The target is the DUF6415 family natural product biosynthesis protein from Streptomyces tendae, possibly one domain of it. The binder is a nanobody, numbered sequentially along the chain shown.

Target sequence: MRETASLLLAPDAETPSPERLEILHLTLTGMVHVAIPEIEVASGKLPKDDIPRACALACVGEARMRLRLPSGETFEKQLALTTKLARSVRALADHCQTLGCAS

Starting nanobody sequence: EVQLVESGGGLVQPGGSLRLSCAASGRTSGISLMGWFRQAPGKGRELVASIFSRNGSAYYPDSVEGRFTISRDNAKRMVYLQMNSLRAEDTAVYYCAADAYTRSGDRYNYWGQGTQVTVSS

Structure prediction before any mutation:
Amino acid sequence: MRETASLLLAPDAETPSPERLEILHLTLTGMVHVAIPEIEVASGKLPKDDIPRACALACVGEARMRLRLPSGETFEKQLALTTKLARSVRALADHCQTLGCAS
Amino acid sequence: EVQLVESGGGLVQPGGSLRLSCAASGRTSGISLMGWFRQAPGKGRELVASIFSRNGSAYYPDSVEGRFTISRDNAKRMVYLQMNSLRAEDTAVYYCAADAYTRSGDRYNYWGQGTQVTVSS
């Protein structure tokens, strides 16, 4: 998860080709879909006022919203959307590590 | 036990900047996650930034991404929130929060008292 997100988020990340951007978008989307239910299961074991739970569920809510956004009509708009997904994947991976997710 | 004290709030014009500080005292070595939350009048409390002690990884929602930066100075036991390009909708009470382990392995959550940020011309 973090490795894939770093392809867009690292300080030295290069802009992908249109073909590589499409692959990245699909890959990051799949990672978000897998991570969300795992985080929700792990969070459900915690008290509702738990701070790690609140942080993790905020990330889940934003990631769900990003999954519903339409594809960008230009390369730049699609790159911006895919970069937002990469930020979600990085955050979800951090929360999985803290919460002890299966993935 | 951990105690959190926020400072740096105030009145600022739109487009301005503020730096919030959160001083942590007590058994701070057990802190695993810190965050800044805000609550506007009549609204629920929302996360604006979080940072993991383990790897220093930070998270921001879209509403503040690119404008706010959380940072941690472990030597000073401080967490900061640099807020740039402030807008009227950023007006809220800002709370520092932490998740920490005790020496017995139990987990406890700690909240500061909050600091008011008002963005108004």
């Amino acid at each position: 998860m973090r490795e894939t997100a770093s392809l867009l988020l690292a300080p030295d990340a290069e802009t992908p080709s249109p073909e590589r951007l499409e692959i990245l978008h699909l890959t990051l989307t799949g990672m978000v879909h897998v991570a969300i239910p795992e985080i929700e299961v792990a969070s459900g074991k915690l008290p509702k006022d738990d701070i790690p739970r609140a942080c993790a569920l905020a990330c889940v809510g934003e990631a769900r919203m990003r999954l519903r956004l339409p594809s960008g009509e230009t390369f730049e708009k699609q790159l911006a959307l895919t970069t937002k997904l990469a930020r979600s994947v990085r955050a979800l991976a951090d929360h999985c590590q803290t919460l002890g997710c299966a993935s | 036990e951990v105690q959190l004290v926020e400072s740096g709030g105030g009145l600022v014009q739109p487009g301005g900047s503020l730096r919030l500080s959160c001083a942590a005292s007590g058994r701070t070595s057990g802190i695993s996650l810190m965050g800044w939350f805000r609550q506007a009048p009549g609204k629920g409390r929302e996360l604006v930034a979080s940072i993991f002690s383990r790897n220093g990884s930070a998270y921001y929602p879209d509403s503040v991404e690119g404008r706010f930066t959380i940072s941690r100075d472990n030597a000073k036991r401080m967490v900061y929130l640099q807020m740039n390009s402030l807008r009227a909708e950023d007006t809220a009470v800002y709370y520092c929060a932490a998740d920490a382990y005790t020496r017995s392995g139990d987990r406890y959550n700690y909240w500061g008292q909050g600091t008011q940020v008002t963005v108004s011309s």

The starting design sits against helical target surface and the short acidic loop at D49 and D50. In CDR1, L33 packs on the target's P52 and C55, beside framework F37 and L47. In CDR2, F52 lies against D94, H95 and T98, N55 and S57 hydrogen-bond to D94, and Y59 packs on C59 and A91 while hydrogen-bonding to E62. Framework D62 forms salt bridges with the target's R66 and K84, and E65 with R87. In CDR3, A97 and N109 pack on I51, D99 packs on P52 with its negative charge near D50, and R107 forms a salt bridge with D50.

All structures and outcomes here are computed, and no experiment has checked any of them.

## Design 1: L33V + Y59T + D99Y

This design combines L33V in CDR1, Y59T in CDR2 and D99Y in CDR3. Computed binding goes down, so the parent sequence stays as it is. The model finds no dependable placement for the new side chains, so their contacts can't be compared with the old ones. One plausible factor is that threonine is too small to replace the aromatic surface Y59 lays on the target's C59 and A91, but the three swaps can't be separated.

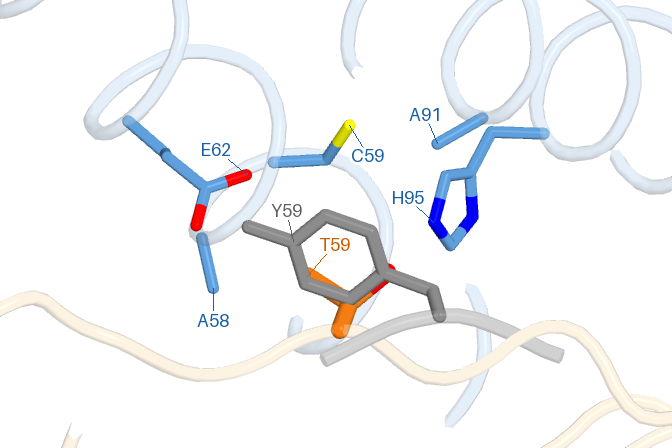
Close-up of Y59T, with the old side chain in gray, the new one in orange and target residues A58, C59, E62, A91 and H95 in blue. Only one of the repeated predictions is pictured each time, with dashes for its possible hydrogen bonds; some don't hold up in repeat predictions, and the text doesn't count them.

## Design 2: Y59W + A98G + N109S

Y59W in CDR2 joins A98G and N109S in CDR3. The set is predicted to stabilize the complex by a large margin and becomes the parent sequence. W59 gives up tyrosine's hydrogen bond to the target's E62 but packs on A58, C59, E62 and A91. S109 still packs on I51, and its side chain hydrogen-bonds to the backbone of D49 and I51. G98, like A98, only grazes I51. Tryptophan's larger aromatic face may help, though the gain belongs to the set.

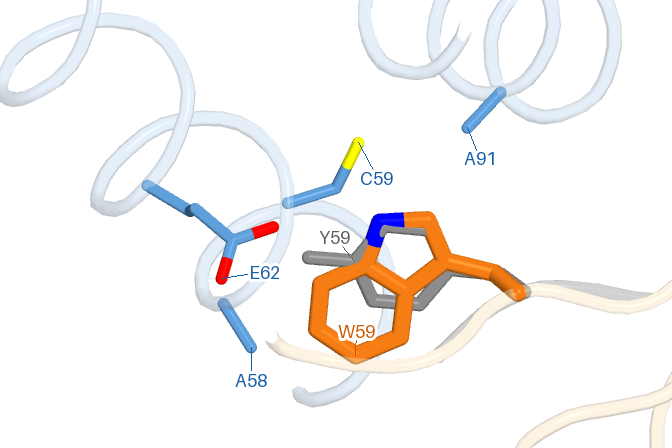
Close-up of Y59W with target residues A58, C59, E62 and A91.

## Design 3: S57Y + A97I + G98I

This design places S57Y in CDR2 and A97I and G98I in CDR3. Computed binding goes down sharply, and the parent sequence is kept. S57 hydrogen-bonds to the target's D94; Y57 loses that bond and packs on R90 instead. I97 still packs on I51, and I98 touches it as lightly as glycine does. The lost polar contact with D94 may contribute, but added bulk in CDR3 could matter too.

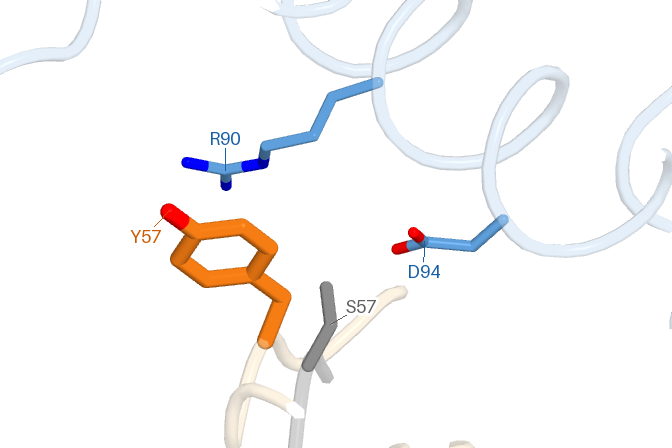
Close-up of S57Y with target residues R90 and D94.

## Design 4: D99N

D99N is a single swap in CDR3. Computed binding goes up, and N99 enters the parent sequence. Both the old and new side chains pack on the target's P52. Elsewhere, the salt bridge between the binder's R54 and the target's D94 disappears, so the contact list alone doesn't explain the gain. A likely reason is charge: asparagine is close to aspartate in size but brings no negative charge near the acidic D49 and D50.

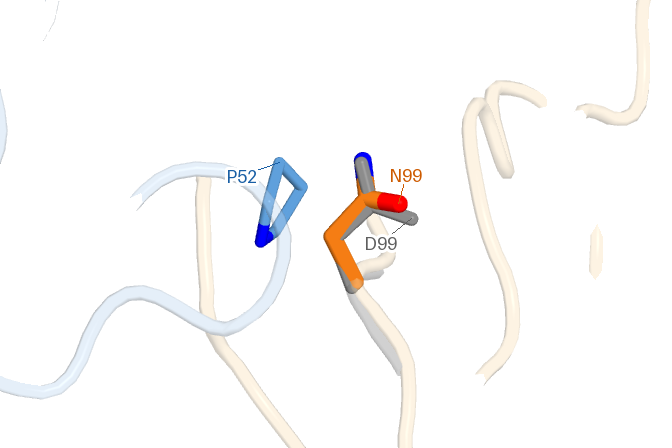
Close-up of D99N with target residue P52.

## Design 5: S32N + F52M + G98I + S109D

The swaps are S32N in CDR1, F52M in CDR2, and G98I and S109D in CDR3. Together they are predicted to destabilize the complex strongly, and the parent sequence doesn't change. N32 keeps serine's light touch on P52 and T98. M52 still packs on the target's D94 and H95 but loses T98. D109 keeps its contacts with I51, yet its negative charge now sits close to D50. That repulsion is a reasonable suspect, though not an isolated one.

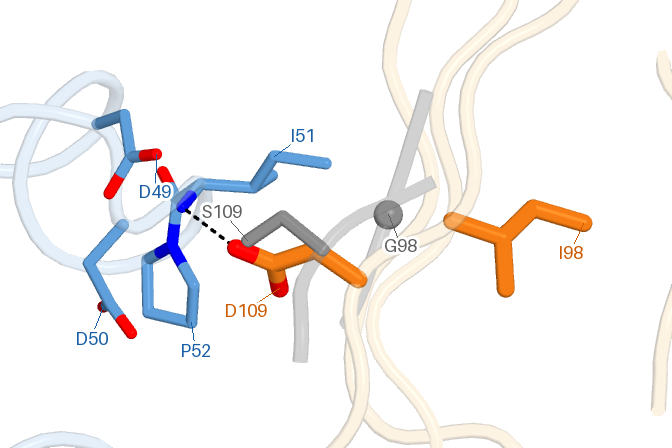
Close-up of S109D and G98I with target residues D49, D50, I51 and P52.

## Design 6: L33V

L33V now stands alone in CDR1. Computed binding goes up, and V33 is carried forward. In the current parent sequence L33 packs on the target's C55; V33 packs on both P52 and C55, while neighboring F37 shifts its packing from C55 to A54. The shorter nonpolar side chain probably fits this small hydrophobic patch a little better. The same swap also appears in design 1, where its companions hide its effect.

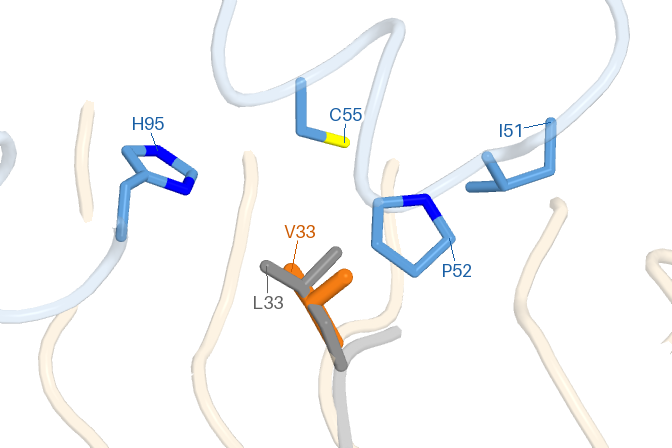
Close-up of L33V with target residues I51, P52, C55 and H95.

## Design 7: S50L + F52W + R107L

S50L and F52W change CDR2, and R107L changes CDR3. Computed binding falls steeply, so none of the three is kept. In the parent sequence S50 packs on the target's C55, F52 on D94 and H95, and R107 forms a salt bridge with D50 while packing on L46. The new side chains have no trustworthy placement. Leucine can't replace arginine's charge opposite D50, which may be part of the loss, but the larger residues at 50 and 52 are equally open to suspicion.

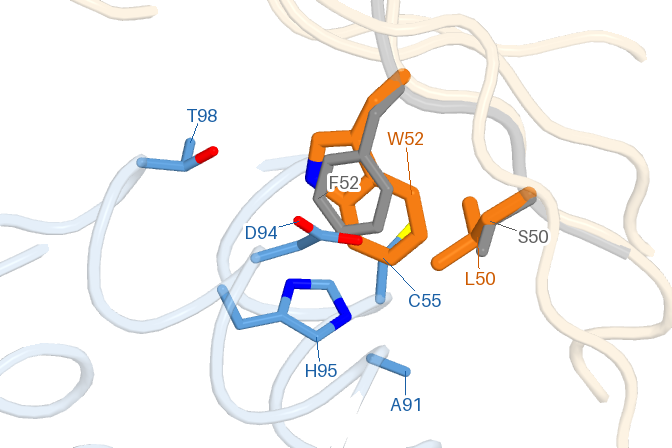
F52W and S50L laid onto the earlier design's pose, with target residues C55, A91, D94, H95 and T98.

## Design 8: R54Y

R54Y is a lone swap in CDR2. Computed binding stays about level, and the parent sequence keeps R54. The arginine packs on the target's Q97. Tyrosine packs on D94, Q97 and T98 and hydrogen-bonds to R2 and D94, while nearby F52 picks up packing on T98. The contact list grows but the prediction doesn't follow, and nothing in the contacts explains why.

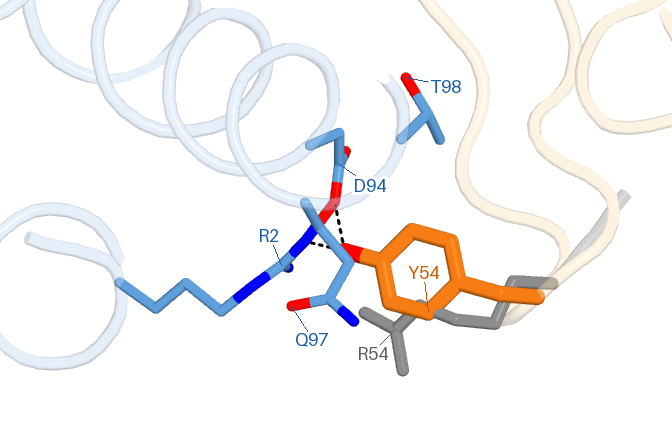
Close-up of R54Y with target residues R2, D94, Q97 and T98.

## Design 9: V33D + F52W + G98V + S109G

V33D in CDR1 comes with F52W in CDR2 and G98V and S109G in CDR3. The combination is predicted to destabilize the complex by a wide margin, and the parent sequence stands. V33 packs on the target's P52 and C55, F52 on D94 and H95, and S109 on I51, with a side-chain hydrogen bond to that residue's backbone. None of the replacements settles into a reliable position. A charged aspartate suits the nonpolar surroundings of position 33 poorly, which may account for some of the drop.

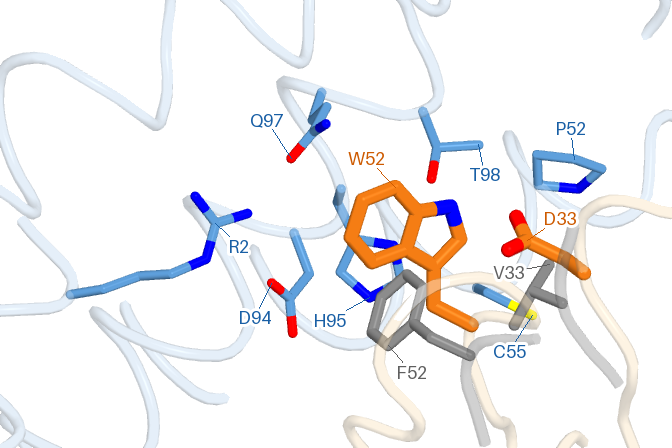
Close-up of F52W and V33D with target residues R2, P52, C55, D94, H95, Q97 and T98.

## Design 10: F52V + A58Y + A97I

F52V and A58Y alter CDR2, and A97I alters CDR3. Computed binding goes down by a large amount, leaving the parent sequence in place. F52 packs on the target's D94 and H95, the binder's A58 just reaches R90, and A97 packs on I51. The modelled positions of the new residues are too uncertain to read. Valine lacks phenylalanine's aromatic bulk, one possible cause among three.

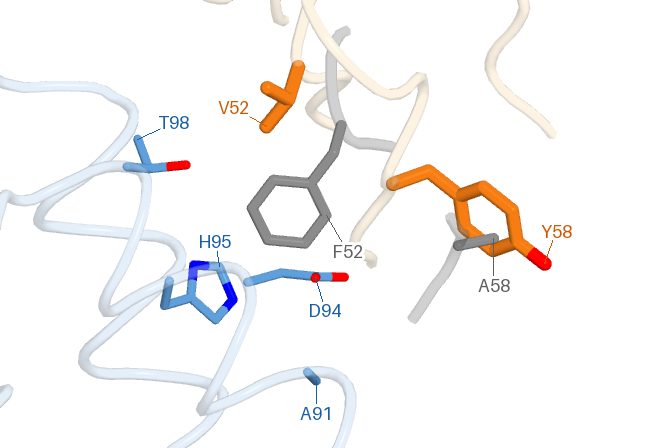
Close-up of F52V and A58Y with target residues A91, D94, H95 and T98.

## Design 11: G98A

G98A is a single swap in CDR3. The prediction hardly moves, and G98 remains in the parent sequence. Glycine and alanine both make only slight contact with the target's I51. The added methyl group is small, which fits the flat result.

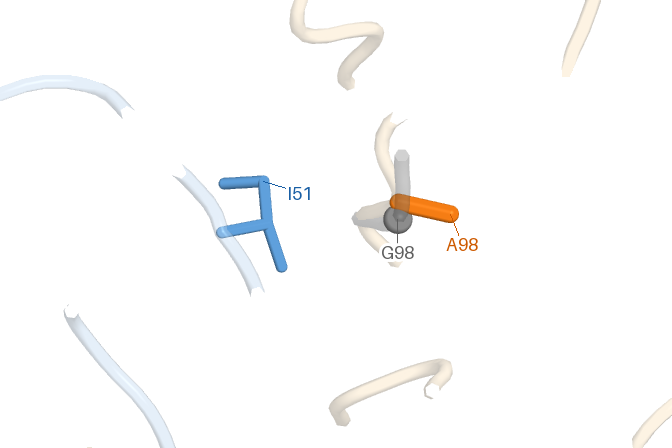
Close-up of G98A with target residue I51.

## Design 12: F52R + R54T + S57R + Y110R

Three swaps fall in CDR2, F52R, R54T and S57R, and one in CDR3, Y110R. Computed binding drops heavily, and the parent sequence is unchanged. Before the swaps, F52 packs on the target's D94 and H95, R54 packs on Q97, S57 hydrogen-bonds to D94, and Y110 lightly meets I51. Afterward no contact can be assigned with confidence. Replacing aromatic F52 with a charged chain probably costs packing, but the other swaps may share the blame.

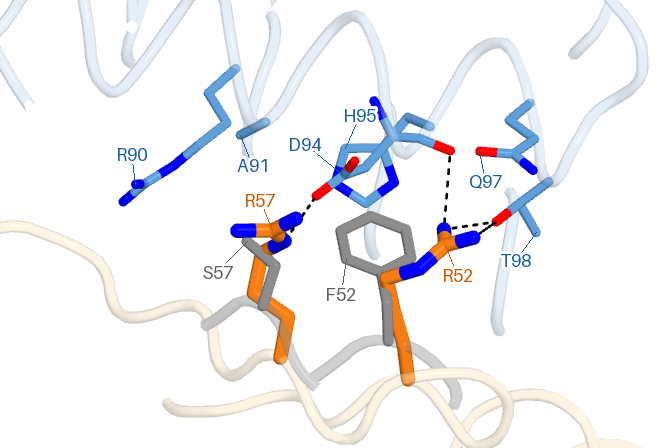
Close-up of F52R and S57R with target residues R90, A91, D94, H95, Q97 and T98.

## Design 13: M34V + R54Y + G98A + Y108E

This design joins M34V in CDR1, R54Y in CDR2, and G98A and Y108E in CDR3. Computed binding goes up, and all four swaps enter the parent sequence. Y54 again packs on the target's D94, Q97 and T98 and hydrogen-bonds to R2 and D94. N99 gains packing and a hydrogen bond with D50, while S109 loses its bond to the I51 backbone. Positions 34 and 108 have no steady target contact before or after. R54Y and G98A are each neutral alone, so the gain may come from M34V, Y108E or the combination; the contacts can't say which.

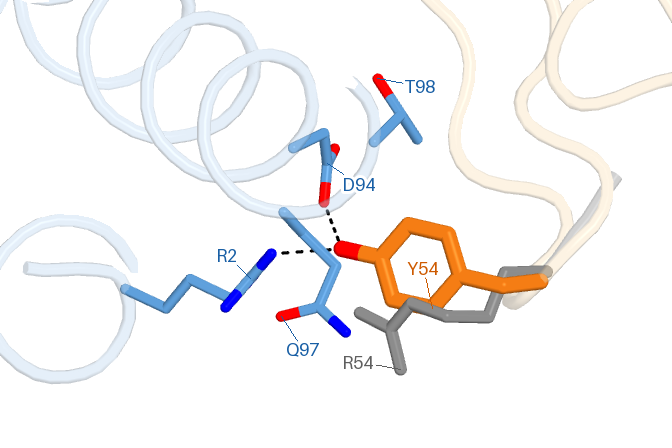
Close-up of R54Y with target residues R2, D94, Q97 and T98.

## Design 14: A58P + W59R + A98D + S109F

A58P and W59R sit in CDR2, A98D and S109F in CDR3. The set is predicted to destabilize the complex severely, and the parent sequence holds. W59 packs on the target's A58, C59, E62 and A91, while S109 packs on I51 and the binder's A58 and A98 have only marginal contacts. The replacements can't be placed reliably. Arginine lacks tryptophan's broad aromatic surface, a likely but unisolated contributor.

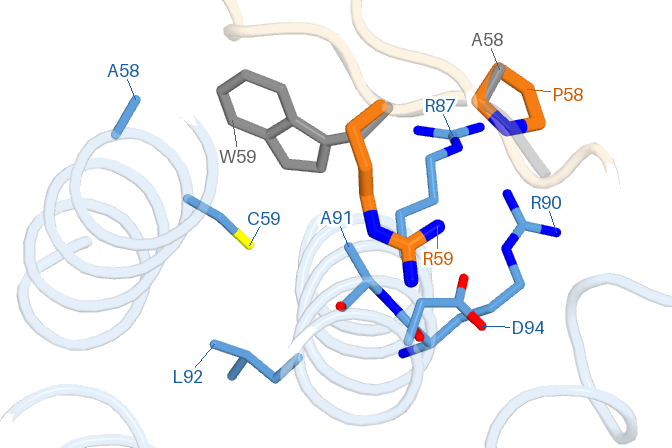
W59R and A58P laid onto the earlier design's pose, with target residues A58, C59, R87, R90, A91, L92 and D94.

## Design 15: N99Y

N99Y is the only swap, in CDR3. Computed binding goes down sharply, so N99 stays. Asparagine packs on the target's D50, I51 and P52, hydrogen-bonds to D50, and its side chain also bonds to the backbone of I51. For tyrosine the model offers no dependable arrangement. Its much larger side chain is probably too big for this spot, and here no companion swap clouds the comparison.

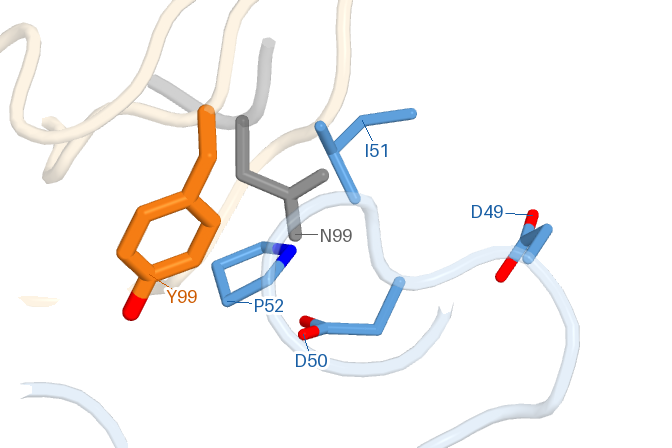
Close-up of N99Y with target residues D49, D50, I51 and P52.

## Design 16: V33L + Y54R + W59Y + S109N

V33L in CDR1, Y54R and W59Y in CDR2, and S109N in CDR3 all return to residues of the starting design. Computed binding falls by a large margin, and the parent sequence is retained. L33 keeps the packing on P52 and C55. R54 keeps Q97 but loses D94 and T98, and its positive charge lies near the target's R2. Y59 loses packing on the target's A58. N109 gains side-chain bonds to the backbone of D49 and I51, yet N99 loses its contacts with D50. Reduced aromatic packing may matter, but the effect belongs to the group.

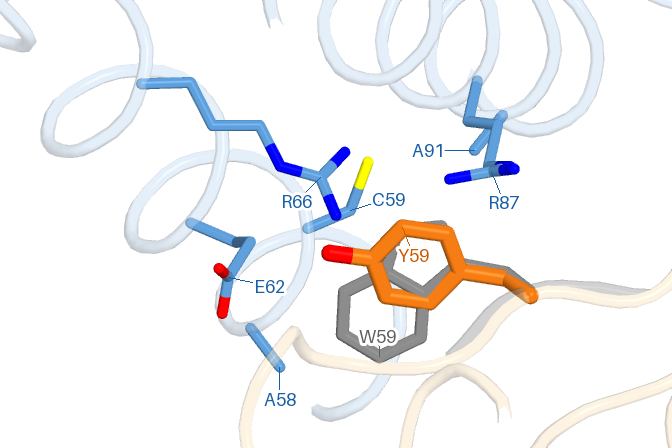
Close-up of W59Y with target residues A58, C59, E62, R66, R87 and A91.

## Design 17: Y54L + A58I + R107E + S109L

Y54L and A58I change CDR2, R107E and S109L change CDR3. Computed binding goes far down, and the parent sequence remains. Y54 packs on the target's D94, Q97 and T98 and hydrogen-bonds to R2 and D94; S109 packs on I51, while the binder's A58 and R107 have only faint contacts. The new side chains lack a credible placement. Leucine can't form tyrosine's side-chain hydrogen bonds, which may contribute alongside the other three swaps.

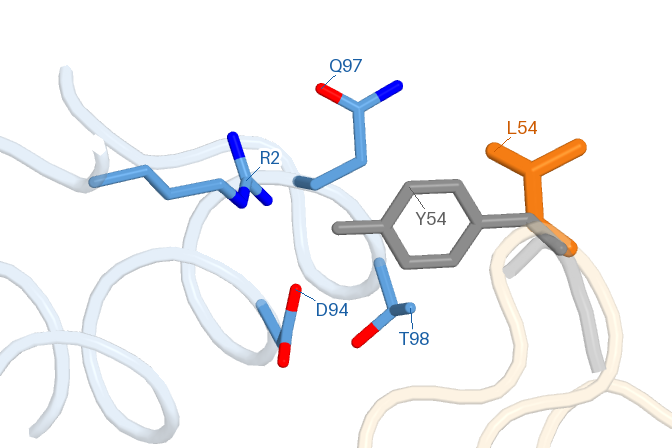
Y54L laid onto the earlier design's pose, with target residues R2, D94, Q97 and T98.

## The best design and what the target wants

Design 13 is the best overall, with computed binding far above that of the starting design.

Final nanobody sequence: EVQLVESGGGLVQPGGSLRLSCAASGRTSGISVVGWFRQAPGKGRELVASIFSYNGSAWYPDSVEGRFTISRDNAKRMVYLQMNSLRAEDTAVYYCAANAYTRSGDRESYWGQGTQVTVSS

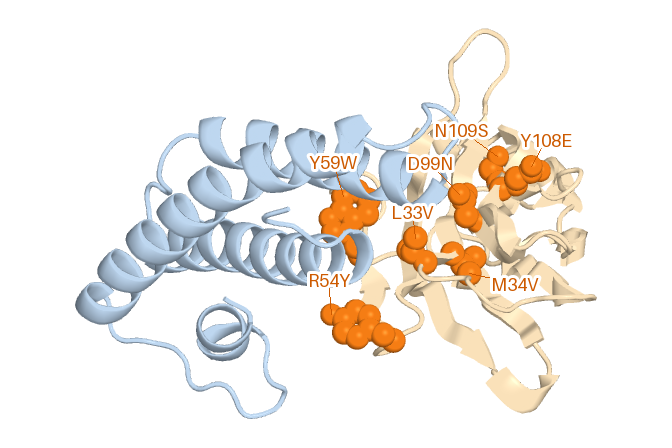
The whole final complex, with the target in pale blue, the binder in pale orange and the side chains that differ from the start as orange spheres.

The predictions favor a compact, nonpolar residue at position 33, facing the target's P52 and C55: valine beats leucine when tested alone. At position 99, beside the acidic loop, they favor a small, neutral, polar side chain. Asparagine improves on aspartate, and tyrosine costs a great deal, both as single swaps.

Other lessons are less certain because swaps came together. Tryptophan at 59, over the target's A58, C59, E62 and A91, appears in the largest gain, while threonine, arginine and a return to tyrosine all sit in losing sets. Phenylalanine at 52 is best left alone, since methionine, tryptophan, valine and arginine each accompany a large loss. Serine at 57, bonded to D94, also looks worth keeping. At 54, tyrosine and arginine score alike in the one direct comparison, despite tyrosine's richer contacts.

Near I51, small residues look safest: alanine at 97, glycine or alanine at 98, serine at 109. Bulky or acidic replacements there occur only in losing sets. Added negative charge near D49 and D50 is a sensible thing to avoid, and so is bulk at the binder's A58. Framework D62 and E65 were never varied, but their salt bridges with the target's R66, K84 and R87 are good reasons to preserve them.